# Sequence changes in a minibinder against Bradyrhizobium glyoxalase

Target, glyoxalase from Bradyrhizobium: MSTPARPELIFDHVGLVVRDLKSGLTNVCSLLPIVSATRVYDDQVLGVSVQFLRDAGGVMFELIAPLGDNSPVAKIAVSGKGVINQVAYRVENLAEAAKYFRARGATPTGAAKSAVAFDGAPVQFFLTREFVVIELIESEGASREFVPV

Starting binder: GEAERQAMLKKLRDAMIEALKAHKKDPNSPEAIKKKAEFQKALDEYMKKYPDDANIDLGIPFLPYSV

Computed backbone of the complex, before any changes:
Amino acid sequence: MSTPARPELIFDHVGLVVRDLKSGLTNVCSLLPIVSATRVYDDQVLGVSVQFLRDAGGVMFELIAPLGDNSPVAKIAVSGKGVINQVAYRVENLAEAAKYFRARGATPTGAAKSAVAFDGAPVQFFLTREFVVIELIESEGASREFVPV
Amino acid sequence: GEAERQAMLKKLRDAMIEALKAHKKDPNSPEAIKKKAEFQKALDEYMKKYPDDANIDLGIPFLPYSV
Repeated sequence: MSTPARPELIFDHVGLVVRDLKSGLTNVCSLLPIVSATRVYDDQVLGVSVQFLRDAGGVMFELIAPLGDNSPVAKIAVSGKGVINQVAYRVENLAEAAKYFRARGATPTGAAKSAVAFDGAPVQFFLTREFVVIELIESEGASREFVPV
Repeated sequence: GEAERQAMLKKLRDAMIEALKAHKKDPNSPEAIKKKAEFQKALDEYMKKYPDDANIDLGIPFLPYSV
């Protein structure tokens, strides 16, 4: 049986854990040439609030802050250290991309889950052999509207 | 069967959590190296038995370093 071809992967964003979105946005804008941002997306199921930023070079960041006392990022956010949590790629077919990832040593950390920021599209997180986190998103990502900052 | 698969998934989940905790504390320590190897072994055993399983659900938060 032949080795499956790598599915098309399109870079989407780098995820940054921050204490809160307002201060995180202020701090990132003070250092980086951020030109536009989305609204805040509150995801009660995932326990996070997120906001996407785009810099002058077209690089996209996702600020990730805790939503609720039991947020999965609460401890990291309180530390104040800031964390680059993941790189994220969009795919046409998450199930096929997950299969490709698993064959190459990337382990899903949980089932695919619906993400508010992608209009309910499924996302899934993978831990590589190097313990790097990659997020796969079954969306073209077009629903996010950026406005100048 | 499904009960056996779920038991192996629990073993895999526990191994990933232990490897994540050790990695966060000190990624180059003997403990972290050992826990990562144990996790890789558990993953290899699972994938050998269930090579086509698209529905792996380890129950770890979507941001795994938050554990």

All structures, and each change's effect on binding, were computed rather than measured.

## L20Y, Q40E and Y65W

The predicted net effect of L20Y, Q40E and Y65W on binding was negligible, so the starting design remained the baseline. In helix 1, Y20 kept target L127 but lost F131, while position 40 in helix 2 still made no steady contact. Loop residue 65 traded target L127, F131 and V133 for V17, I64, V73, I76 and N85, possibly balancing losses with gains.

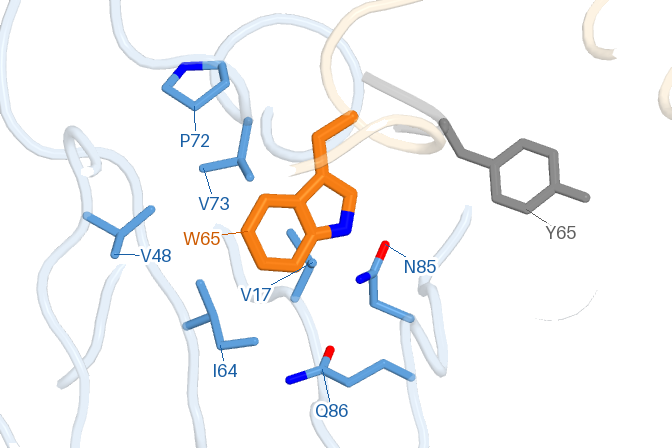
Y65W, with the old side chain gray, the new one orange and target residues, including V17, V73 and N85, blue. Only one of the repeated predictions is pictured each time, with dashes for its possible hydrogen bonds; the text counts only contacts that most of the models share.

## M16R

By the model's reckoning, M16R bound far more weakly than the baseline. In helix 1, M16 had rested against target T107, T109 and L127, whereas arginine could not be placed reliably. This uncharged patch probably accommodated a charge poorly.

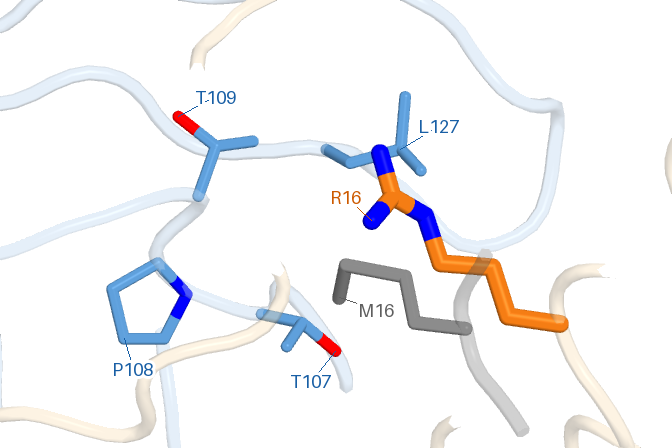
M16R beside target T107, T109 and L127.

## L43A

L43A was computed to enhance affinity greatly and became the baseline. Both side chains only grazed target T107, but elsewhere in helix 2, F39 gained target L127, Q40 met target R129, and D44 formed a salt bridge with that arginine. The smaller residue may have let the helix settle closer, outweighing a lost hydrogen bond from binder D57 to target A111.

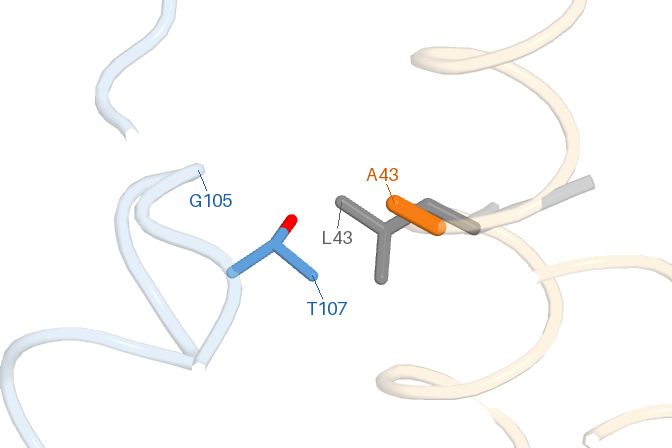
L43A near target G105 and T107.

## L63K

Our model suggested that L63K hindered recognition of the target. Loop residue L63 had no steady contact in this baseline, while lysine reached target V17, V73, I76, V83 and N85. Burying a charge among mostly nonpolar residues may have cost more than the packing returned.

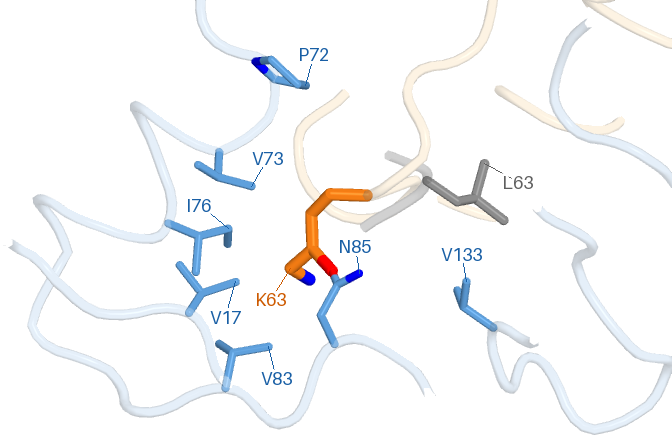
L63K among target V17, V73, I76, V83 and N85.

## F62I

When introduced into this binder, F62I left predicted binding about the same and was not retained. In the loop, isoleucine kept target F125 but gave up L46, V48 and P72. A new hydrogen bond from its backbone to target N85 may have compensated.

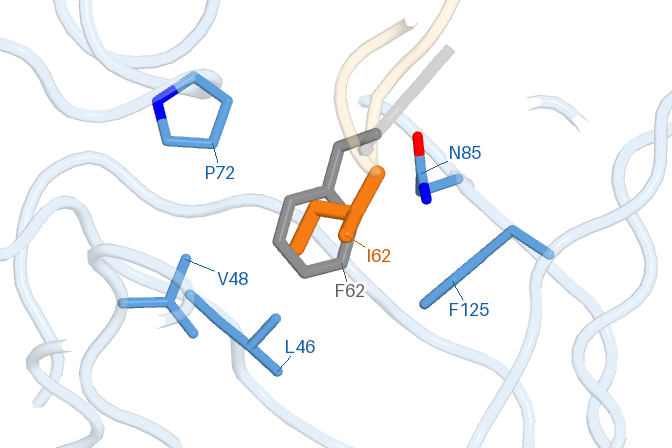
F62I with target V48, P72, N85 and F125.

## D53S

The computed effect of D53S on binding was strongly unfavorable. This loop position lost its backbone hydrogen bond to target R102, and neighboring D52 lost its salt bridge with target K99. Aspartate may have helped hold the loop against this basic patch.

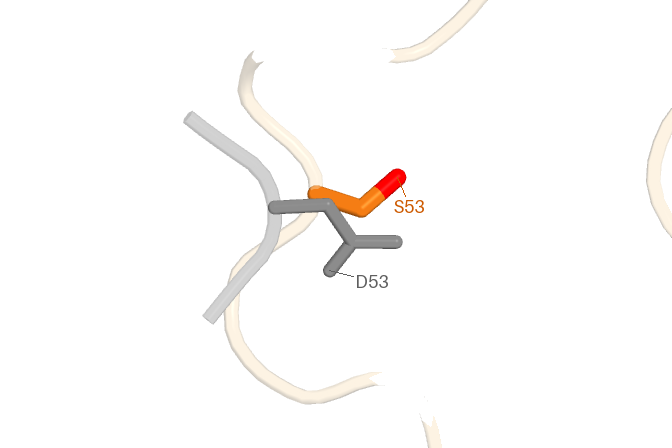
D53S, with no target residue near enough to be drawn.

## F39Q

The model rated F39Q a weaker binder than the baseline. From helix 2, phenylalanine had lain against target T107, L127 and F131, but glutamine merely brushed T107 and F131. A polar amide was probably a poor substitute for the ring's broad nonpolar face.

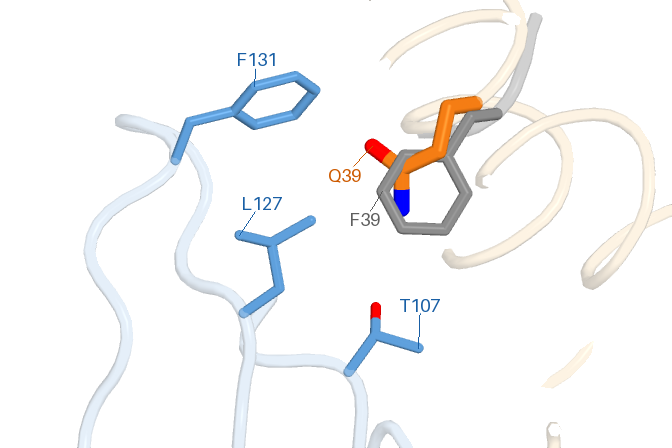
F39Q facing target T107, L127 and F131.

## Q40D

In the modelled complex, Q40D was roughly affinity-neutral and was not carried forward. The shorter side chain made little contact with target R129, but binder K36 gained packing and a hydrogen bond to that residue's backbone, perhaps offsetting the loss.

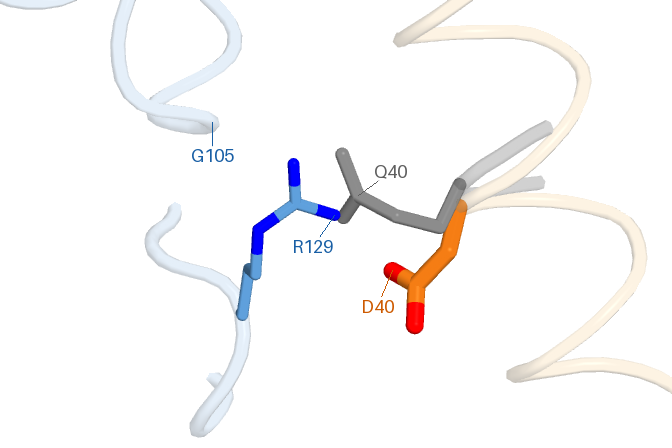
Q40D near target G105 and R129.

## L12I

Our model indicated that L12I weakened target recognition. Both isomers in helix 1 only skimmed target T107. Binder M47 lost target T107 while binder I56 gained target R102, and these contacts did not clearly explain the decline.

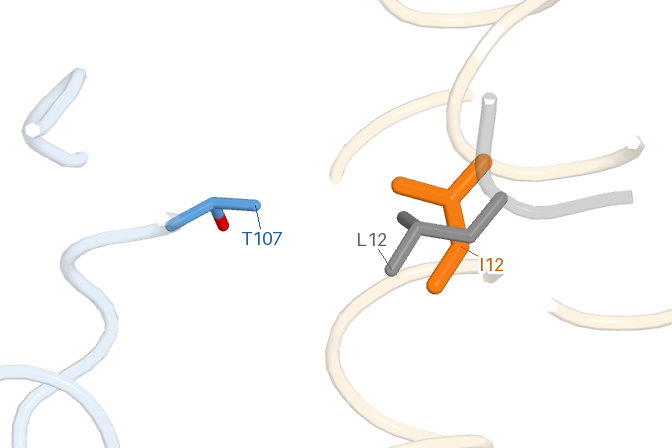
L12I beside target T107.

## A3E, I60P and Y65L

Introduced together, A3E, I60P and Y65L severely impaired predicted binding. Position 3 in helix 1 stayed out of the interface, and L65 packed against target I76, which Y65 only grazed in this baseline. Loop position 60 lost its packing and backbone pairing with target T109. Proline lacks an amide hydrogen, making it a plausible but untested cause.

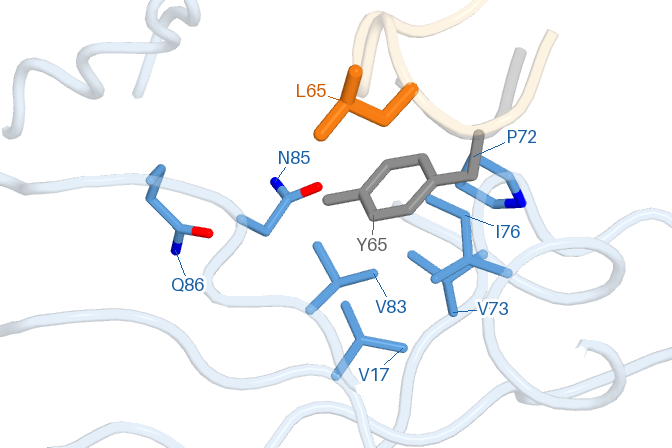
Y65L among target V73, I76 and N85.

## I60D, F62Y and Y65L

The predicted effect of I60D, F62Y and Y65L was favorable, and all three entered the baseline. D60 kept the backbone pairing with target T109, added another backbone hydrogen bond to it and reached target P72. Y62 exchanged target L46 for I64 and V73, L65 settled against target I76 and N85, and binder P61 gained target L46, T109 and F125. The whole loop appeared better seated, although no single change could be credited.

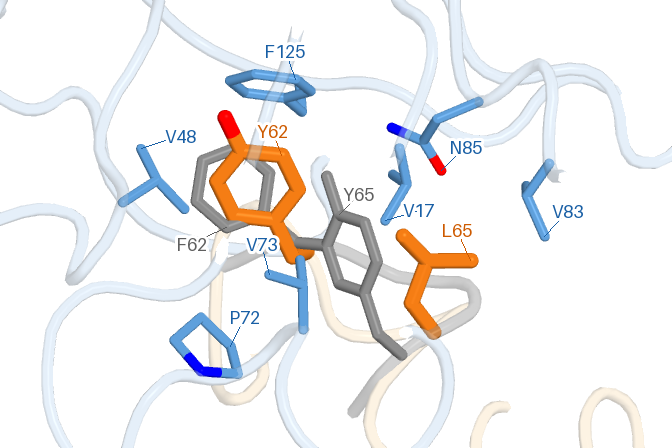
F62Y and Y65L with target V48, P72, V73, N85 and F125.

## D52Q, D53Q and D60Q

By the model's estimate, the D52Q, D53Q and D60Q variant bound far more weakly than the baseline. Q52 lost the salt bridge to target K99, Q53 lost a marginal contact with target R102, and Q60 lost the hydrogen bonds to target T109. Removing these charges may have both reduced attraction and reshaped the loop.

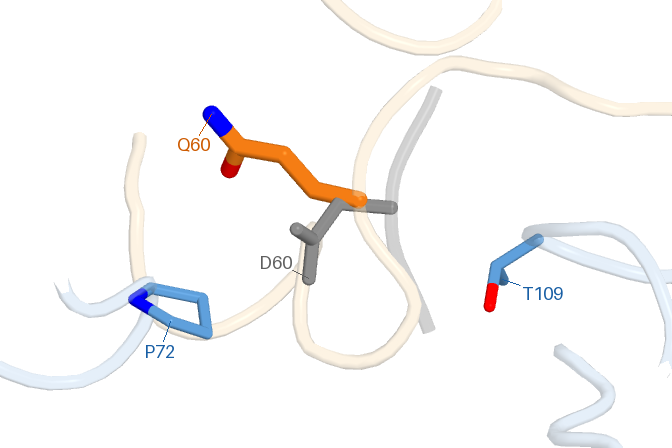
D60Q near target P72 and T109.

## Q40L

Q40L enhanced affinity in the modelled complex and joined the baseline. Like glutamine, leucine lay against target R129, and binder K36 gained a hydrogen bond to that residue's backbone. The same bond had appeared with Q40D without net benefit, so leucine's fit against the arginine's aliphatic stem seemed the likelier explanation.

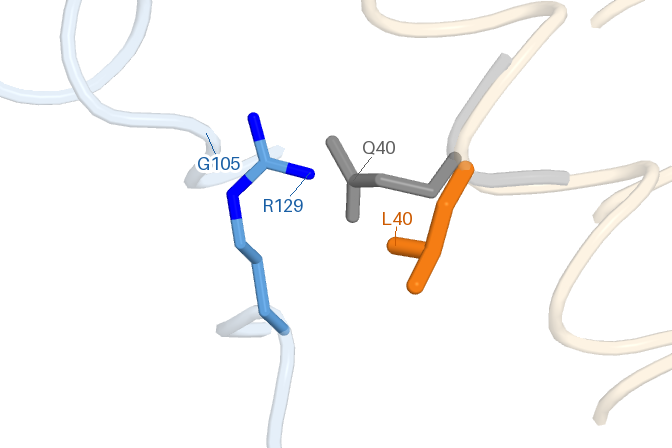
Q40L beside target G105 and R129.

## F39T, A43T and D60L

Our model suggested that F39T, A43T and D60L together greatly hindered recognition. T39 lost all the ring's packing, although T43 gained target G105 and a hydrogen bond to target T107. L60 kept the backbone pairing with target T109 but lost the additional bond and target P72. Given F39Q, losing the ring probably contributed.

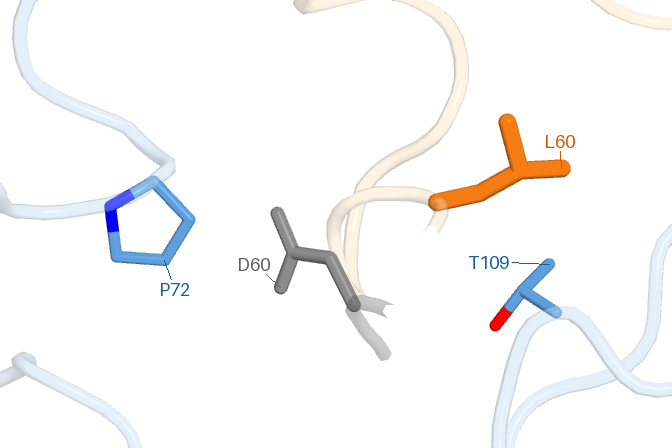
D60L near target P72 and T109.

## Y62L

In this binder, Y62L impaired predicted binding. Leucine retained target P72 and F125 but lost V48, I64 and V73, and binder D60 lost its backbone pairing with target T109. Unlike the earlier isoleucine, leucine gained no hydrogen bond that might have offset its reduced reach.

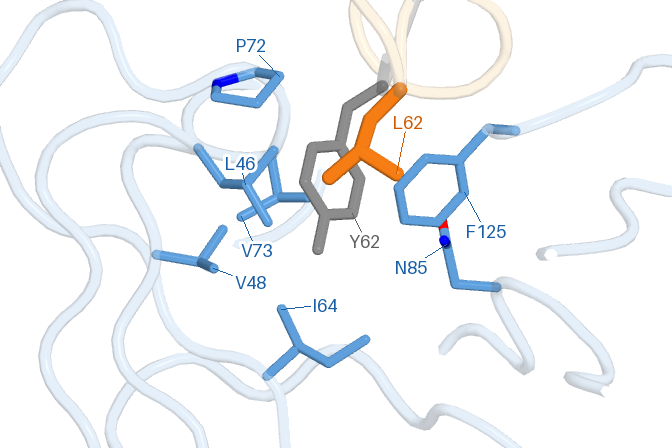
Y62L among target V48, I64, P72, V73 and F125.

## Q6K, D60L and L65Y

The computed effect of Q6K, D60L and L65Y was unfavorable. Position 6 in helix 1 made no steady contact either way. L60 again lost target P72 and a bond to T109, while Y65 left target I76 and N85 for F131. Binder L63 and S66 gained contacts as P61 lost its hold, suggesting a less favorable loop arrangement.

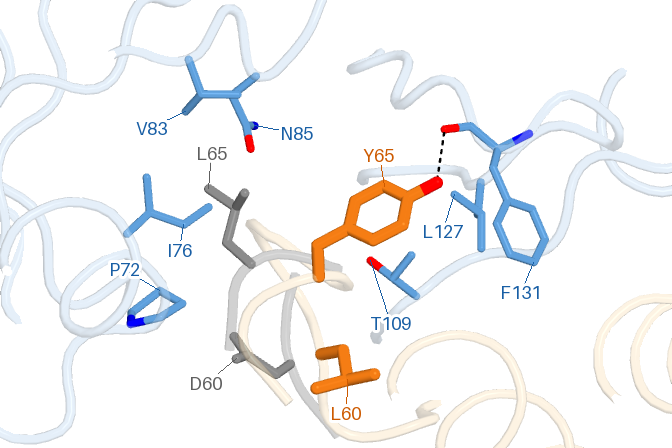
L65Y and D60L with target P72, I76, N85, T109 and F131.

## L20Y, L40H and M47N

The model judged the L20Y, L40H and M47N variant a far weaker binder than the baseline. Y20 kept target L127 and F131, and H40 bonded to the backbone of target R129 as binder K36 let go. In helix 2, N47 gained hydrogen bonds to target R102 but lost T107. The new polar bonds may not have repaid the loss of nonpolar side chains, though individual effects were unresolved.

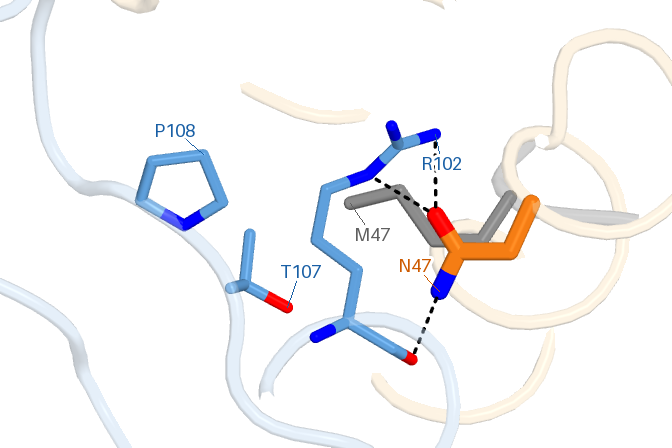
M47N beside target R102, T107 and P108.

## F39R

F39R sharply reduced affinity in the modelled complex. Arginine kept target L127 and F131, lost T107, and bonded to the backbone of target T128 and R129. However, binder K36 and D44 both lost their bonds to target R129, suggesting that a second positive charge disrupted this site.

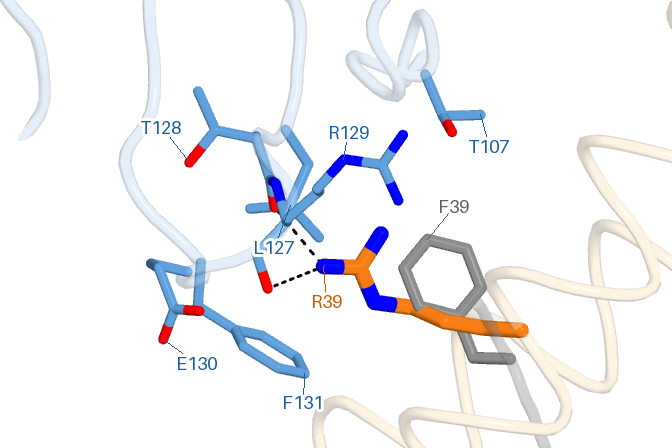
F39R with target L127, T128, R129 and F131.

## Y62D

Our model indicated that Y62D hindered recognition. Aspartate formed a salt bridge with target K75 but abandoned the ring's contacts with target V48, I64, P72, V73 and F125. An ion pair was apparently insufficient to replace that nonpolar packing.

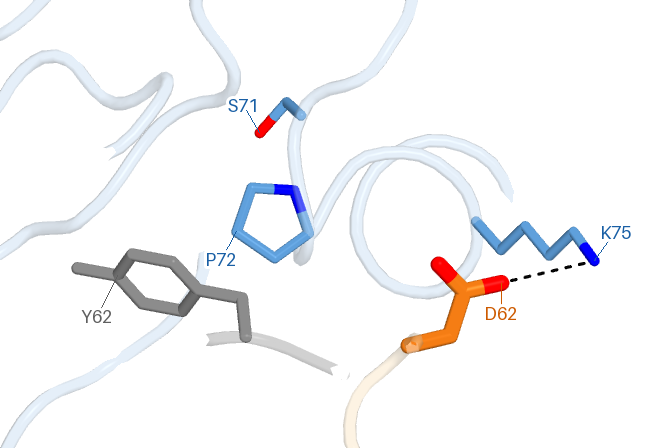
Y62D near target S71, P72 and K75, with the old binder laid onto the new pose.

## Final design and target preferences

The best design carried Q40L, L43A, I60D, F62Y and Y65L. It was predicted to bind far better than the starting design, and its interface was modelled with confidence.

Final binder: GEAERQAMLKKLRDAMIEALKAHKKDPNSPEAIKKKAEFLKAADEYMKKYPDDANIDLGDPYLPLSV

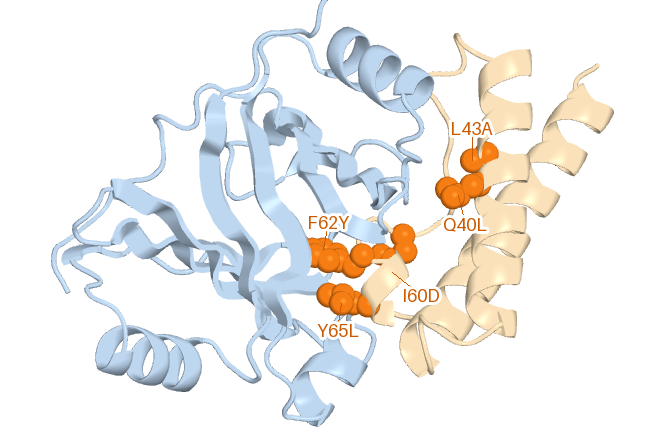
The final complex, with the target pale blue, the binder pale orange and side chains that differ from the start as orange spheres.

On the binder's helices, the predictions favored nonpolar side chains over target T107, L127 and F131, particularly M16 and the aromatic F39, with L20 alongside. They preferred a small alanine at 43 and leucine at 12 and 40, with binder K36, L40 and D44 all engaging target R129.

In the binder's loop, they favored aspartates at 52 and 53 near target K99 and R102, and backbone pairing between position 60 and target T109. D60, Y62 and L65 fared best as a set, with the ring covering the nonpolar patch around target V48 and F125, and leucine against target I76 and N85.

The predictions argued against positive charges at binder positions 16, 39 and 63, glutamine at 39, serine at 53, and leucine or aspartate in place of Y62. Proline at 60 remained suspect, though it was only tested in combination. New polar bonds generally brought no predicted gain when they came at the expense of nonpolar packing.